Design review of a minibinder against a Sordariales ABM domain-containing protein

The target is an ABM domain-containing protein from Sordariales.

Target sequence: MPLNFIAMLYPKPDRVARVEEIARQVCESVHEKEPGVLKYQWFRAGGTDKPLIVVWETYLDQAAVDAHTSSPVMAWLVENDKKEENMAAPITVMPLEQFAGWENRS

Starting binder sequence: RLEEIIERLEEAAEEIEDEADREFIRQQASILRAALRMGQSYAIKIDVESLIYIAEKFGLDELREELEEYRRSR

The predicted pose of the binder on its target:
């Protein structure tokens, strides 16, 4: 059963462009190295005064989640966040339990 | 236990003057409870950091220390 999450990132208003640059690099690494990550989609969701980035993450299974959270790119991201201080608040991760929907129009 | 810490944090939040801050705390508490109910250790680990931040921001030192102890035991 695939595992779904929403992550919420709260960039400082003057750091949004930098966060989006990092996001593109992280997306490339995940796509190349982590076949167990089935969806990894980053969205702008807030206004300019209170920026919000939402990430929809879908993993094949728990092993895929564990591989992602222990990955070199995630380790780098943790250290980079300490160094650059791009976020106004710590991120939030909301696990999702699907109860309805469809993937393909037919 | 983390559920007890969450309850105490929500109680402390009711004394915070700013409604937006109270709402953010309630939201974060609700999200962490869902992560616990679903047994999602990835989400639990991340969302505990948000509660530590909240406890620091609002001077809730006892709660902050308990959350940090929880983090260390994981």
């Amino acid at each position: 059963m695939p595992l779904n999450f929403i992550a919420m990132l709260y960039p400082k208003p003057d750091r949004v462009a930098r966060v989006e640059e990092i996001a593109r690099q992280v997306c490339e690494s995940v796509h190349e190295k982590e076949p167990g990550v089935l969806k990894y989609q980053w969205f702008r969701a807030g206004g300019t005064d209170k920026p919000l980035i939402v990430v929809w993450e879908t993993y094949l299974d728990q092993a895929a989640v564990d591989a992602h959270t222990s990955s070199p790119v995630m380790a780098w991201l943790v250290e980079n966040d300490k160094k650059e201080e791009n976020m106004a608040a710590p991120i939030t991760v909301m696990p999702l339990e699907q109860f309805a929907g469809w993937e393909n129009r037919s | 236990r983390l559920e007890e810490i969450i309850e105490r944090l929500e109680e402390a939040a009711e004394e915070i003057e700013d409604e937006a801050d109270r709402e953010f705390i309630r939201q974060q508490a609700s999200i962490l409870r869902a992560a616990l109910r679903m047994g999602q250790s990835y989400a639990i680990k991340i969302d505990v950091e948000s509660l530590i931040y909240i406890a620091e921001k609002f001077g809730l030192d006892e709660l902050r220390e308990e959350l940090e102890e929880y983090r260390r035991s994981r």

All structures and effects on binding described here are computed predictions, and none has been measured.

Trial 1 makes Q40G, Y42F and I46F, and next to the starting design this variant is predicted to bind far worse. In the starting binder, loop residue Gln40 lies against target Phe5 and Pro95. On helix 3, Tyr42 sits among target Phe5, Val65, Thr69 and Val93 and hydrogen-bonds to Glu57, while binder Ile46 covers target Ile91 and Val93. The variant cannot be placed reliably, so the stripped loop side chain, the missing hydroxyl and the added bulk all remain suspects.

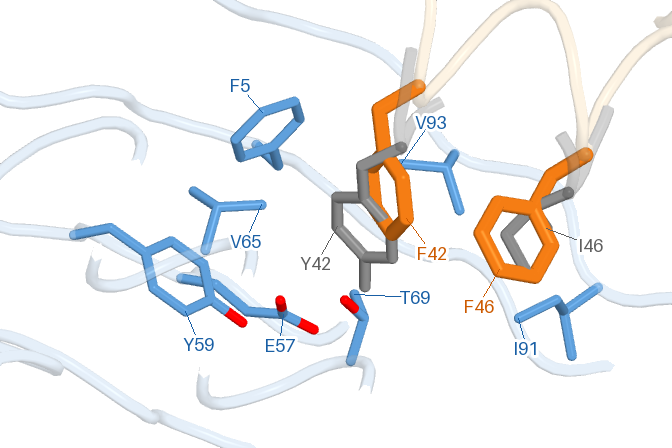
Y42F and I46F near target Phe5, Glu57, Ile91 and Val93, with old side chains gray, new ones orange and target residues blue. Here and below, any dashes link polar atoms that lie close in one sampled model; the text goes by what most predictions agree on, which may be fewer bonds.

Trial 2 makes A43P and Y53D, and the predicted effect is a large decrease in binding. Both sit on helix 3, where Ala43 meets target Val93 and Pro95, and Tyr53 rests on target Ala89 and Pro90. No dependable complex emerges. A short, charged aspartate plausibly suits that nonpolar patch poorly, though the proline is not tested separately.

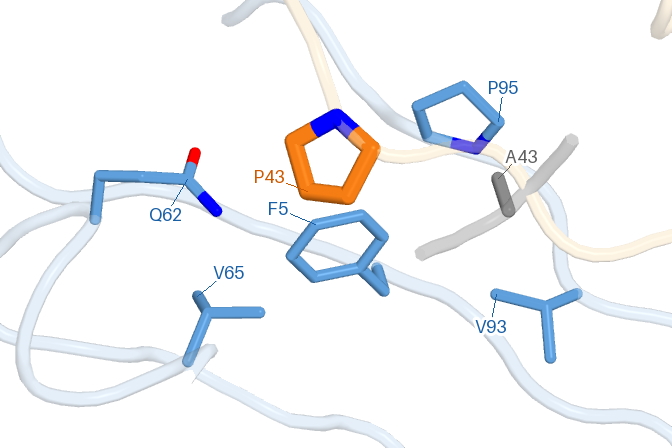
A43P, laid onto the earlier design's pose, beside target Phe5, Val93 and Pro95.

With S41E, I46T and D47Q in trial 3, the binder is expected to hold the target more firmly, and this design becomes the current lead. All three lie on helix 3. Position 41 has no lasting contact before or after, and Thr46 keeps the isoleucine's contacts with target Ile91 and Val93. Gln47 retains the hydrogen bond to the target's Val93 backbone, but its packing shifts from Val93 to Thr92. A longer, neutral amide may suit this strand better than a carboxylate, although the three changes share the credit.

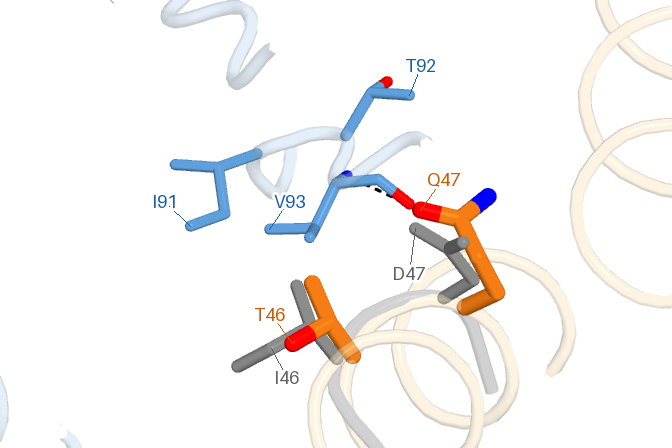
D47Q and I46T against target Ile91, Thr92 and Val93.

Trial 4 makes Q28S and A34F on helix 2, and next to the current lead the variant is predicted to bind far worse. Gln28 normally hydrogen-bonds to target Thr92, while Ala34 only grazes target Pro95. The new binding geometry is uncertain, but serine may be too short for the bond, or phenylalanine too large for the space.

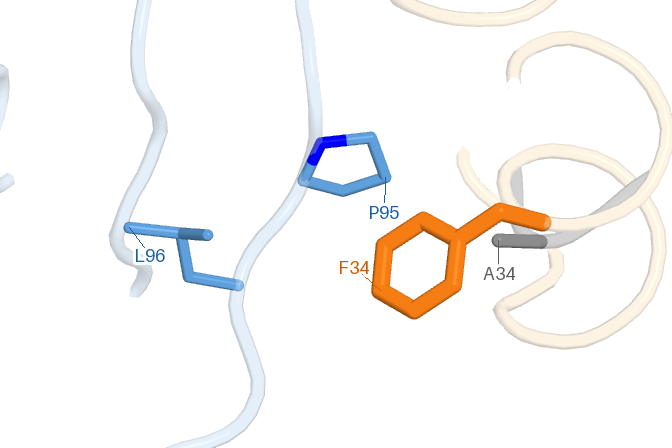
A34F, laid onto the earlier design's pose, near target Pro95 and Leu96.

Trial 5 combines E3R, A43P and Y53R, giving an increase in predicted binding, and all three are carried forward. Position 3, on helix 1, stays out of steady contact. Pro43 keeps alanine's contacts with target Val93 and Pro95 and adds Phe5, a reasonable fit for a nonpolar ring near the start of a helix. Arg53 gives up target Ala89, stays on Pro90 and forms a salt bridge with Asp81. Elsewhere, binder Phe24 settles onto target Ala89 and Pro90, and binder Gln28 hydrogen-bonds to the target's Ile91 backbone. Any of these gains could contribute, and proline at 43 is evidently acceptable in this setting.

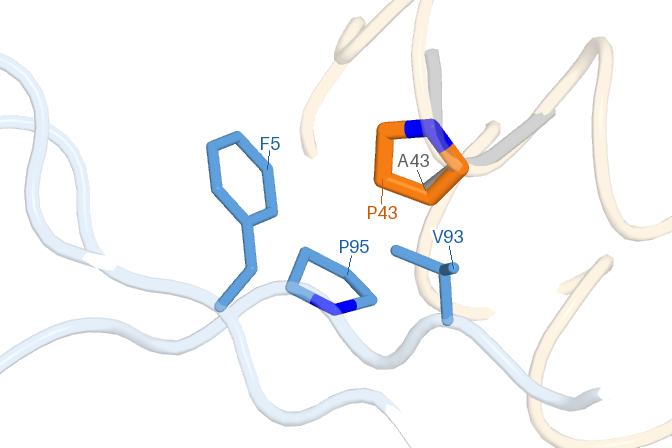
A43P beside target Phe5, Val93 and Pro95.

With Q40G and S50N in trial 6, the modelled binder holds the target far less firmly. In the current lead, Gln40 touches target Phe5 and Pro95, and Ser50 on helix 3 meets target Pro90 and hydrogen-bonds to the Ile91 backbone. The variant has no trustworthy placement. Glycine may loosen the loop, and asparagine may not reproduce serine's bonding geometry.

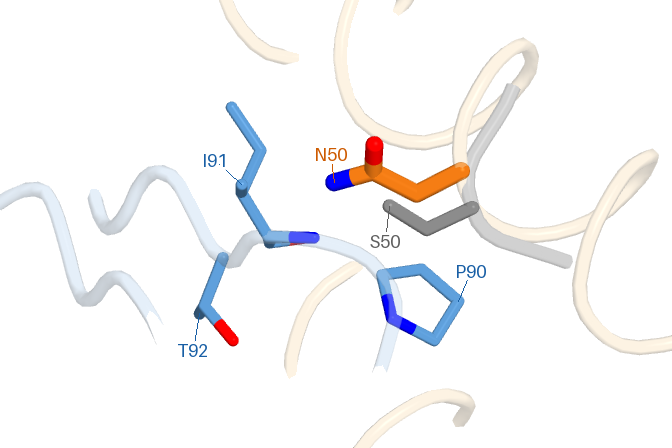
S50N, laid onto the earlier design's pose, near target Pro90, Ile91 and Thr92.

Trial 7 makes F24D and R53D, a variant predicted to bind far worse than the current lead. Phe24, on helix 2, had covered target Tyr10, Ala89 and Pro90, and Arg53 had paired with target Asp81. The new contacts are unresolved, but one acid would face a largely nonpolar patch and the other could repel target Asp81.

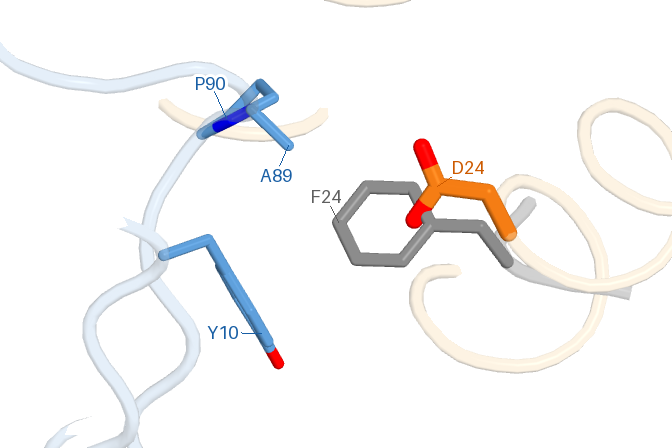
F24D, laid onto the earlier design's pose, by target Tyr10, Ala89 and Pro90.

For F24N and I54R in trial 8, computed binding decreases sharply. The binder's Phe24 and its helix 3 residue Ile54 both touch target Pro90 in the current lead. No reliable structure results, so it is only an inference that polar replacements strip useful hydrophobic cover from this target loop.

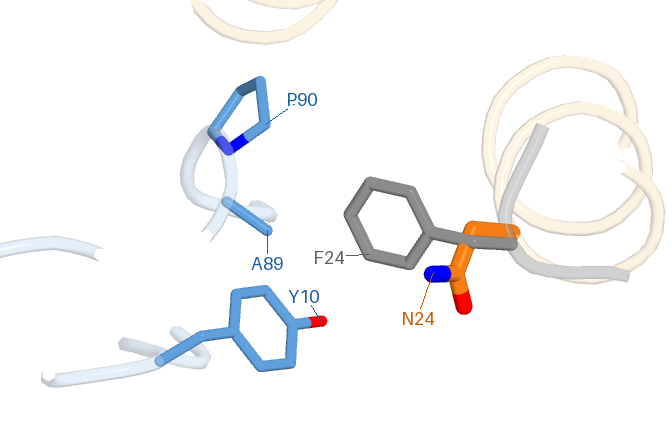
F24N, laid onto the earlier design's pose, by target Tyr10, Ala89 and Pro90.

With A34K, Q47T and S50M in trial 9, the binder is expected to hold the target less firmly. Lys34 lies on target Pro95 and forms a salt bridge with Glu97. Met50 trades serine's backbone bond for wider contact across target Tyr10, Ala89 and Pro90. The shorter Thr47 loses target Thr92 and the Val93 backbone bond. Binder Arg53 gains a bond to the target's Ala88 backbone, while binder Phe24 and Gln28 lose their trial 5 gains. The lost bonds along the target strand may outweigh the additions.

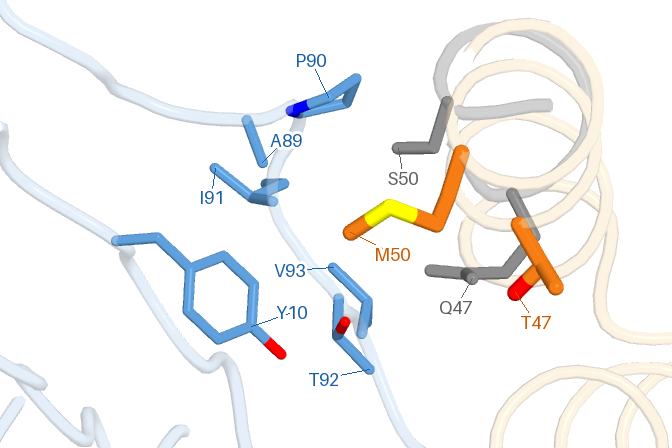
S50M and Q47T along target Tyr10 and Ala89 through Val93.

Trial 10 pairs S50M with R53Y, and this variant is predicted to bind better, becoming the current lead. Met50 rests on target Pro90 without serine's backbone bond. The restored Tyr53 gives up the salt bridge but covers target Ala89 and Pro90 and hydrogen-bonds to the Ala88 backbone. Binder Phe24 and Gln28 again lose their trial 5 gains. Methionine and tyrosine together seem to compensate by giving the target loop a well-matched, mostly nonpolar partner.

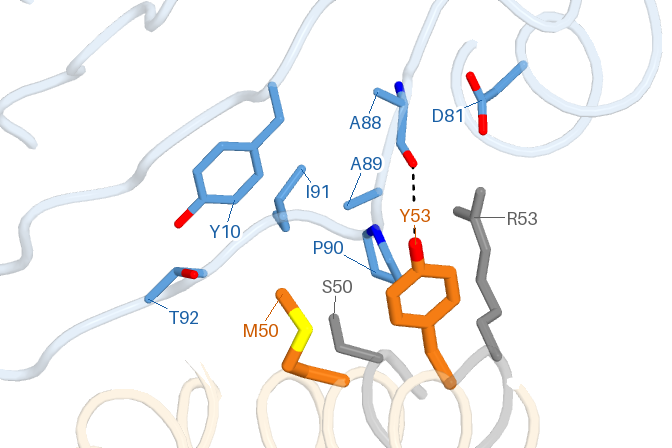
R53Y and S50M near target Asp81, Ala88, Ala89 and Pro90.

Trial 11 makes R37M, M38R and Q47V, and predicted binding falls steeply. Late in helix 2, Arg37 has no stable target contact, whereas Met38 lies against target Pro95 and Glu97. The variant's position is unclear. Valine cannot supply the side-chain hydrogen bond of binder Gln47, which echoes trial 9, but the other changes may also matter.

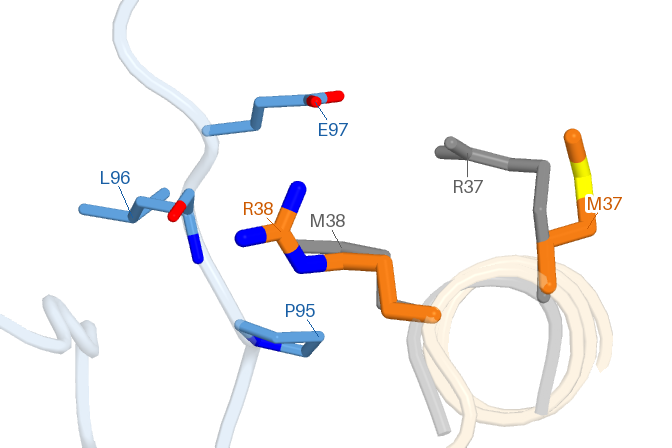
M38R and R37M, laid onto the earlier design's pose, near target Pro95, Leu96 and Glu97.

With M50N, Y53R and I54V in trial 12, the binder's modelled hold is far weaker. Met50 and Tyr53 had covered target Pro90, while Ile54 no longer made steady contact. No convincing arrangement is found. Since Arg53 appeared in an earlier lead, suspicion falls partly on the polar Asn50, also present in trial 6, though it is never tested alone.

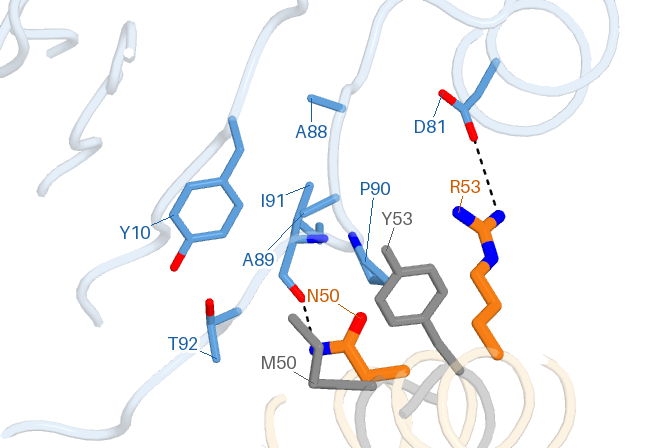
M50N and Y53R near target Asp81 and Ala88 through Thr92.

Trial 13 makes R37G and Y53L, and next to the current lead the variant is predicted to bind far worse. Its contacts cannot be read with confidence. Leucine lacks the ring and hydroxyl that Tyr53 offers target Ala88 through Pro90, and glycine could destabilize helix 2 even though Arg37 has no regular partner on the target.

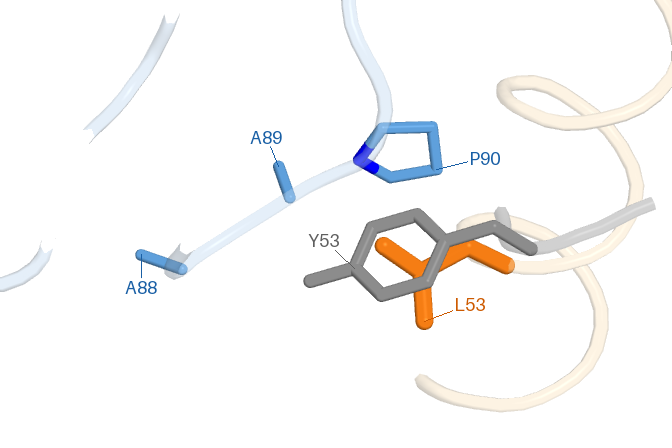
Y53L beside target Ala88, Ala89 and Pro90.

For M38N and E41R in trial 14, predicted binding is essentially unchanged, and the current lead stays. Asn38 loses target Glu97 and only brushes Pro95. Arg41, at a previously unengaged position, reaches target Gln62 and forms a salt bridge with Asp66. Binder Ile31 also leaves target Thr92, and binder Gln40 leaves target Phe5. The gains and losses appear to cancel.

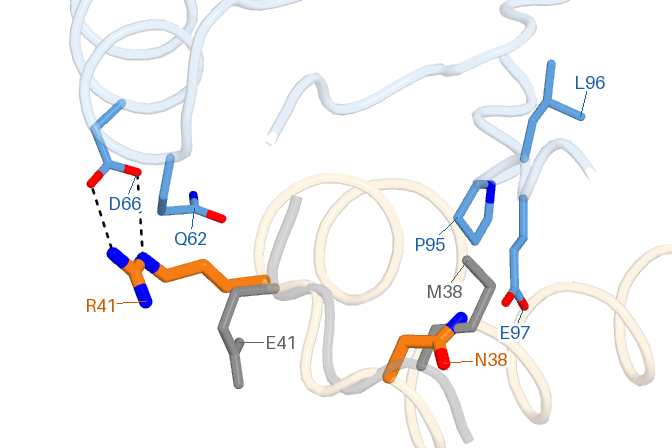
M38N and E41R with target Gln62, Asp66, Pro95 and Glu97.

With F24Y and E49I in trial 15, the binder is expected to hold the target much less firmly. Tyr24 loses phenylalanine's contact with target Tyr10, and binder Gln28 stops packing against target Thr92. On helix 3, Ile49 makes fuller contact with target Pro90 than glutamate did. These modest shifts do not readily explain so large a drop.

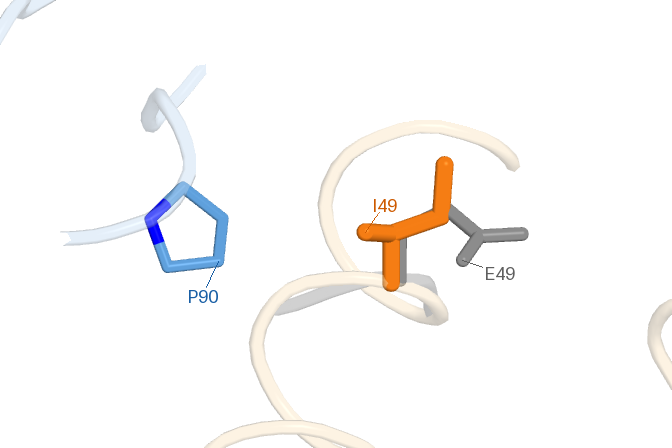
E49I beside target Pro90.

Trial 16 makes I31E and Y53W, and the variant is predicted to bind worse than the current lead. Glu31, on helix 2, keeps target Met94 but loses Thr92. Trp53 still covers target Ala89 and Pro90, without the Ala88 bond. Binder Thr46 and Met50 pick up target Thr92 as binder Gln28 loses it, and the bond to the target's Val93 backbone passes from binder Gln47 to Thr46. A charge beside target Met94 and the missing tyrosine hydroxyl are both plausible costs.

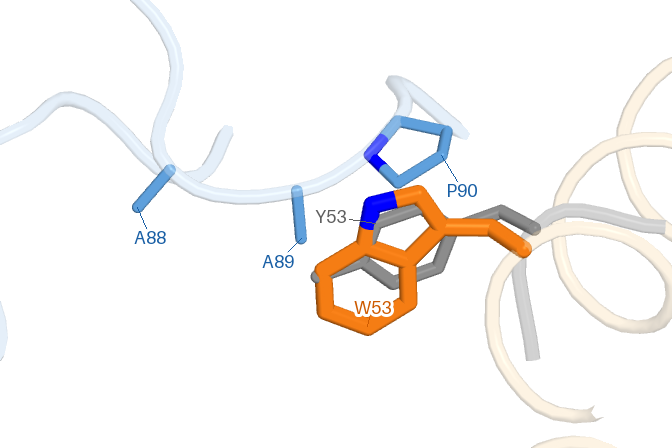
Y53W against target Ala88, Ala89 and Pro90.

Trial 17 combines Y42F, M50S and Y53E, giving a large decrease in computed binding. Phe42 keeps all the contacts Tyr42 makes in the current lead. Ser50 regains its bond to the target's Ile91 backbone, and binder Phe24 and Gln28 recover their trial 5 contacts. Glu53 keeps target Pro90 but loses Ala88 and Ala89, making it the likeliest cause, though not an isolated one.

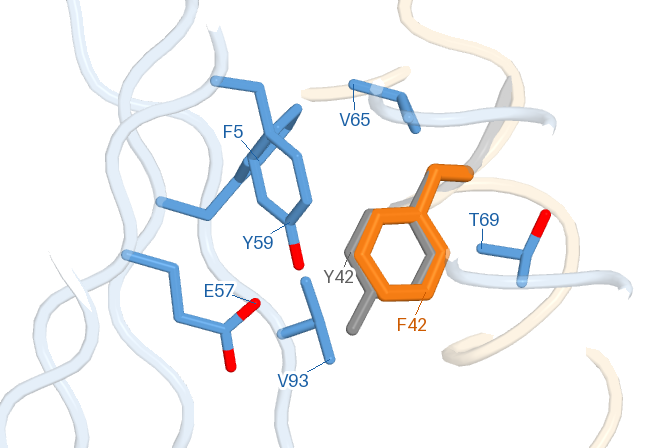
Y42F among target Phe5, Glu57, Val65, Thr69 and Val93.

With T46I and Y53R in trial 18, the modelled binder holds the target less firmly. Ile46 touches target Ile91 and Val93 just as threonine does. Arg53 retains only target Pro90, with no salt bridge to Asp81 this time, which suggests that arginine's value here depends on its neighbours.

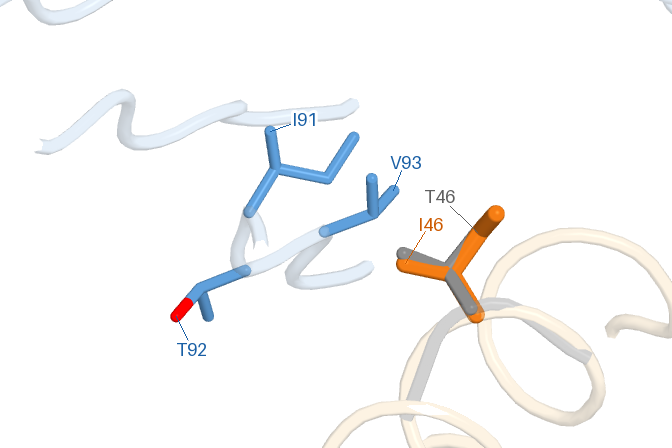
T46I against target Ile91, Thr92 and Val93.

The best design overall is that of trial 10, which differs from the start by E3R, S41E, A43P, I46T, D47Q and S50M. It is predicted to bind far better than the starting design, with a confidently modelled interface.

Final binder sequence: RLREIIERLEEAAEEIEDEADREFIRQQASILRAALRMGQEYPIKTQVEMLIYIAEKFGLDELREELEEYRRSR

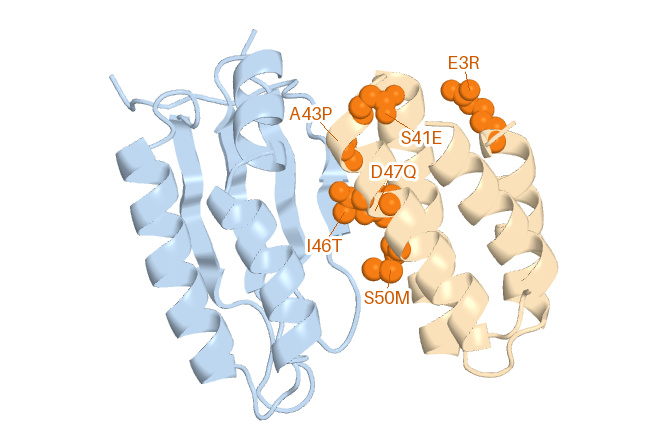
The whole final complex, with the target pale blue, the binder pale orange and side chains that differ from the start as orange spheres.

The predictions favor a binder that follows the target from Ala88 to Glu97 with mostly nonpolar packing and hydrogen bonds from neutral side chains. At the center, they favor long amides: Gln28 for target Thr92 and Gln47 for the target's Val93 backbone. Binder Ile31, Ala35, Met38 and Thr46 supply packing along the same stretch. Around target Phe5, the preferred binder set is Gln40, an aromatic Tyr42 and a compact Pro43. At the other end, binder Met50 and Tyr53 cover the target's Pro90 loop, and binder Phe24 meets target Tyr10.

The predictions disfavor acids at binder positions 24, 31 and 53, more polar replacements for Phe24, asparagine at 50, shorter side chains at 28 and 47, and glycine at 37 or 40. An added salt bridge does not reliably improve predicted binding when other contacts are lost. Every trial combines changes, so each of these single-position preferences remains an inference.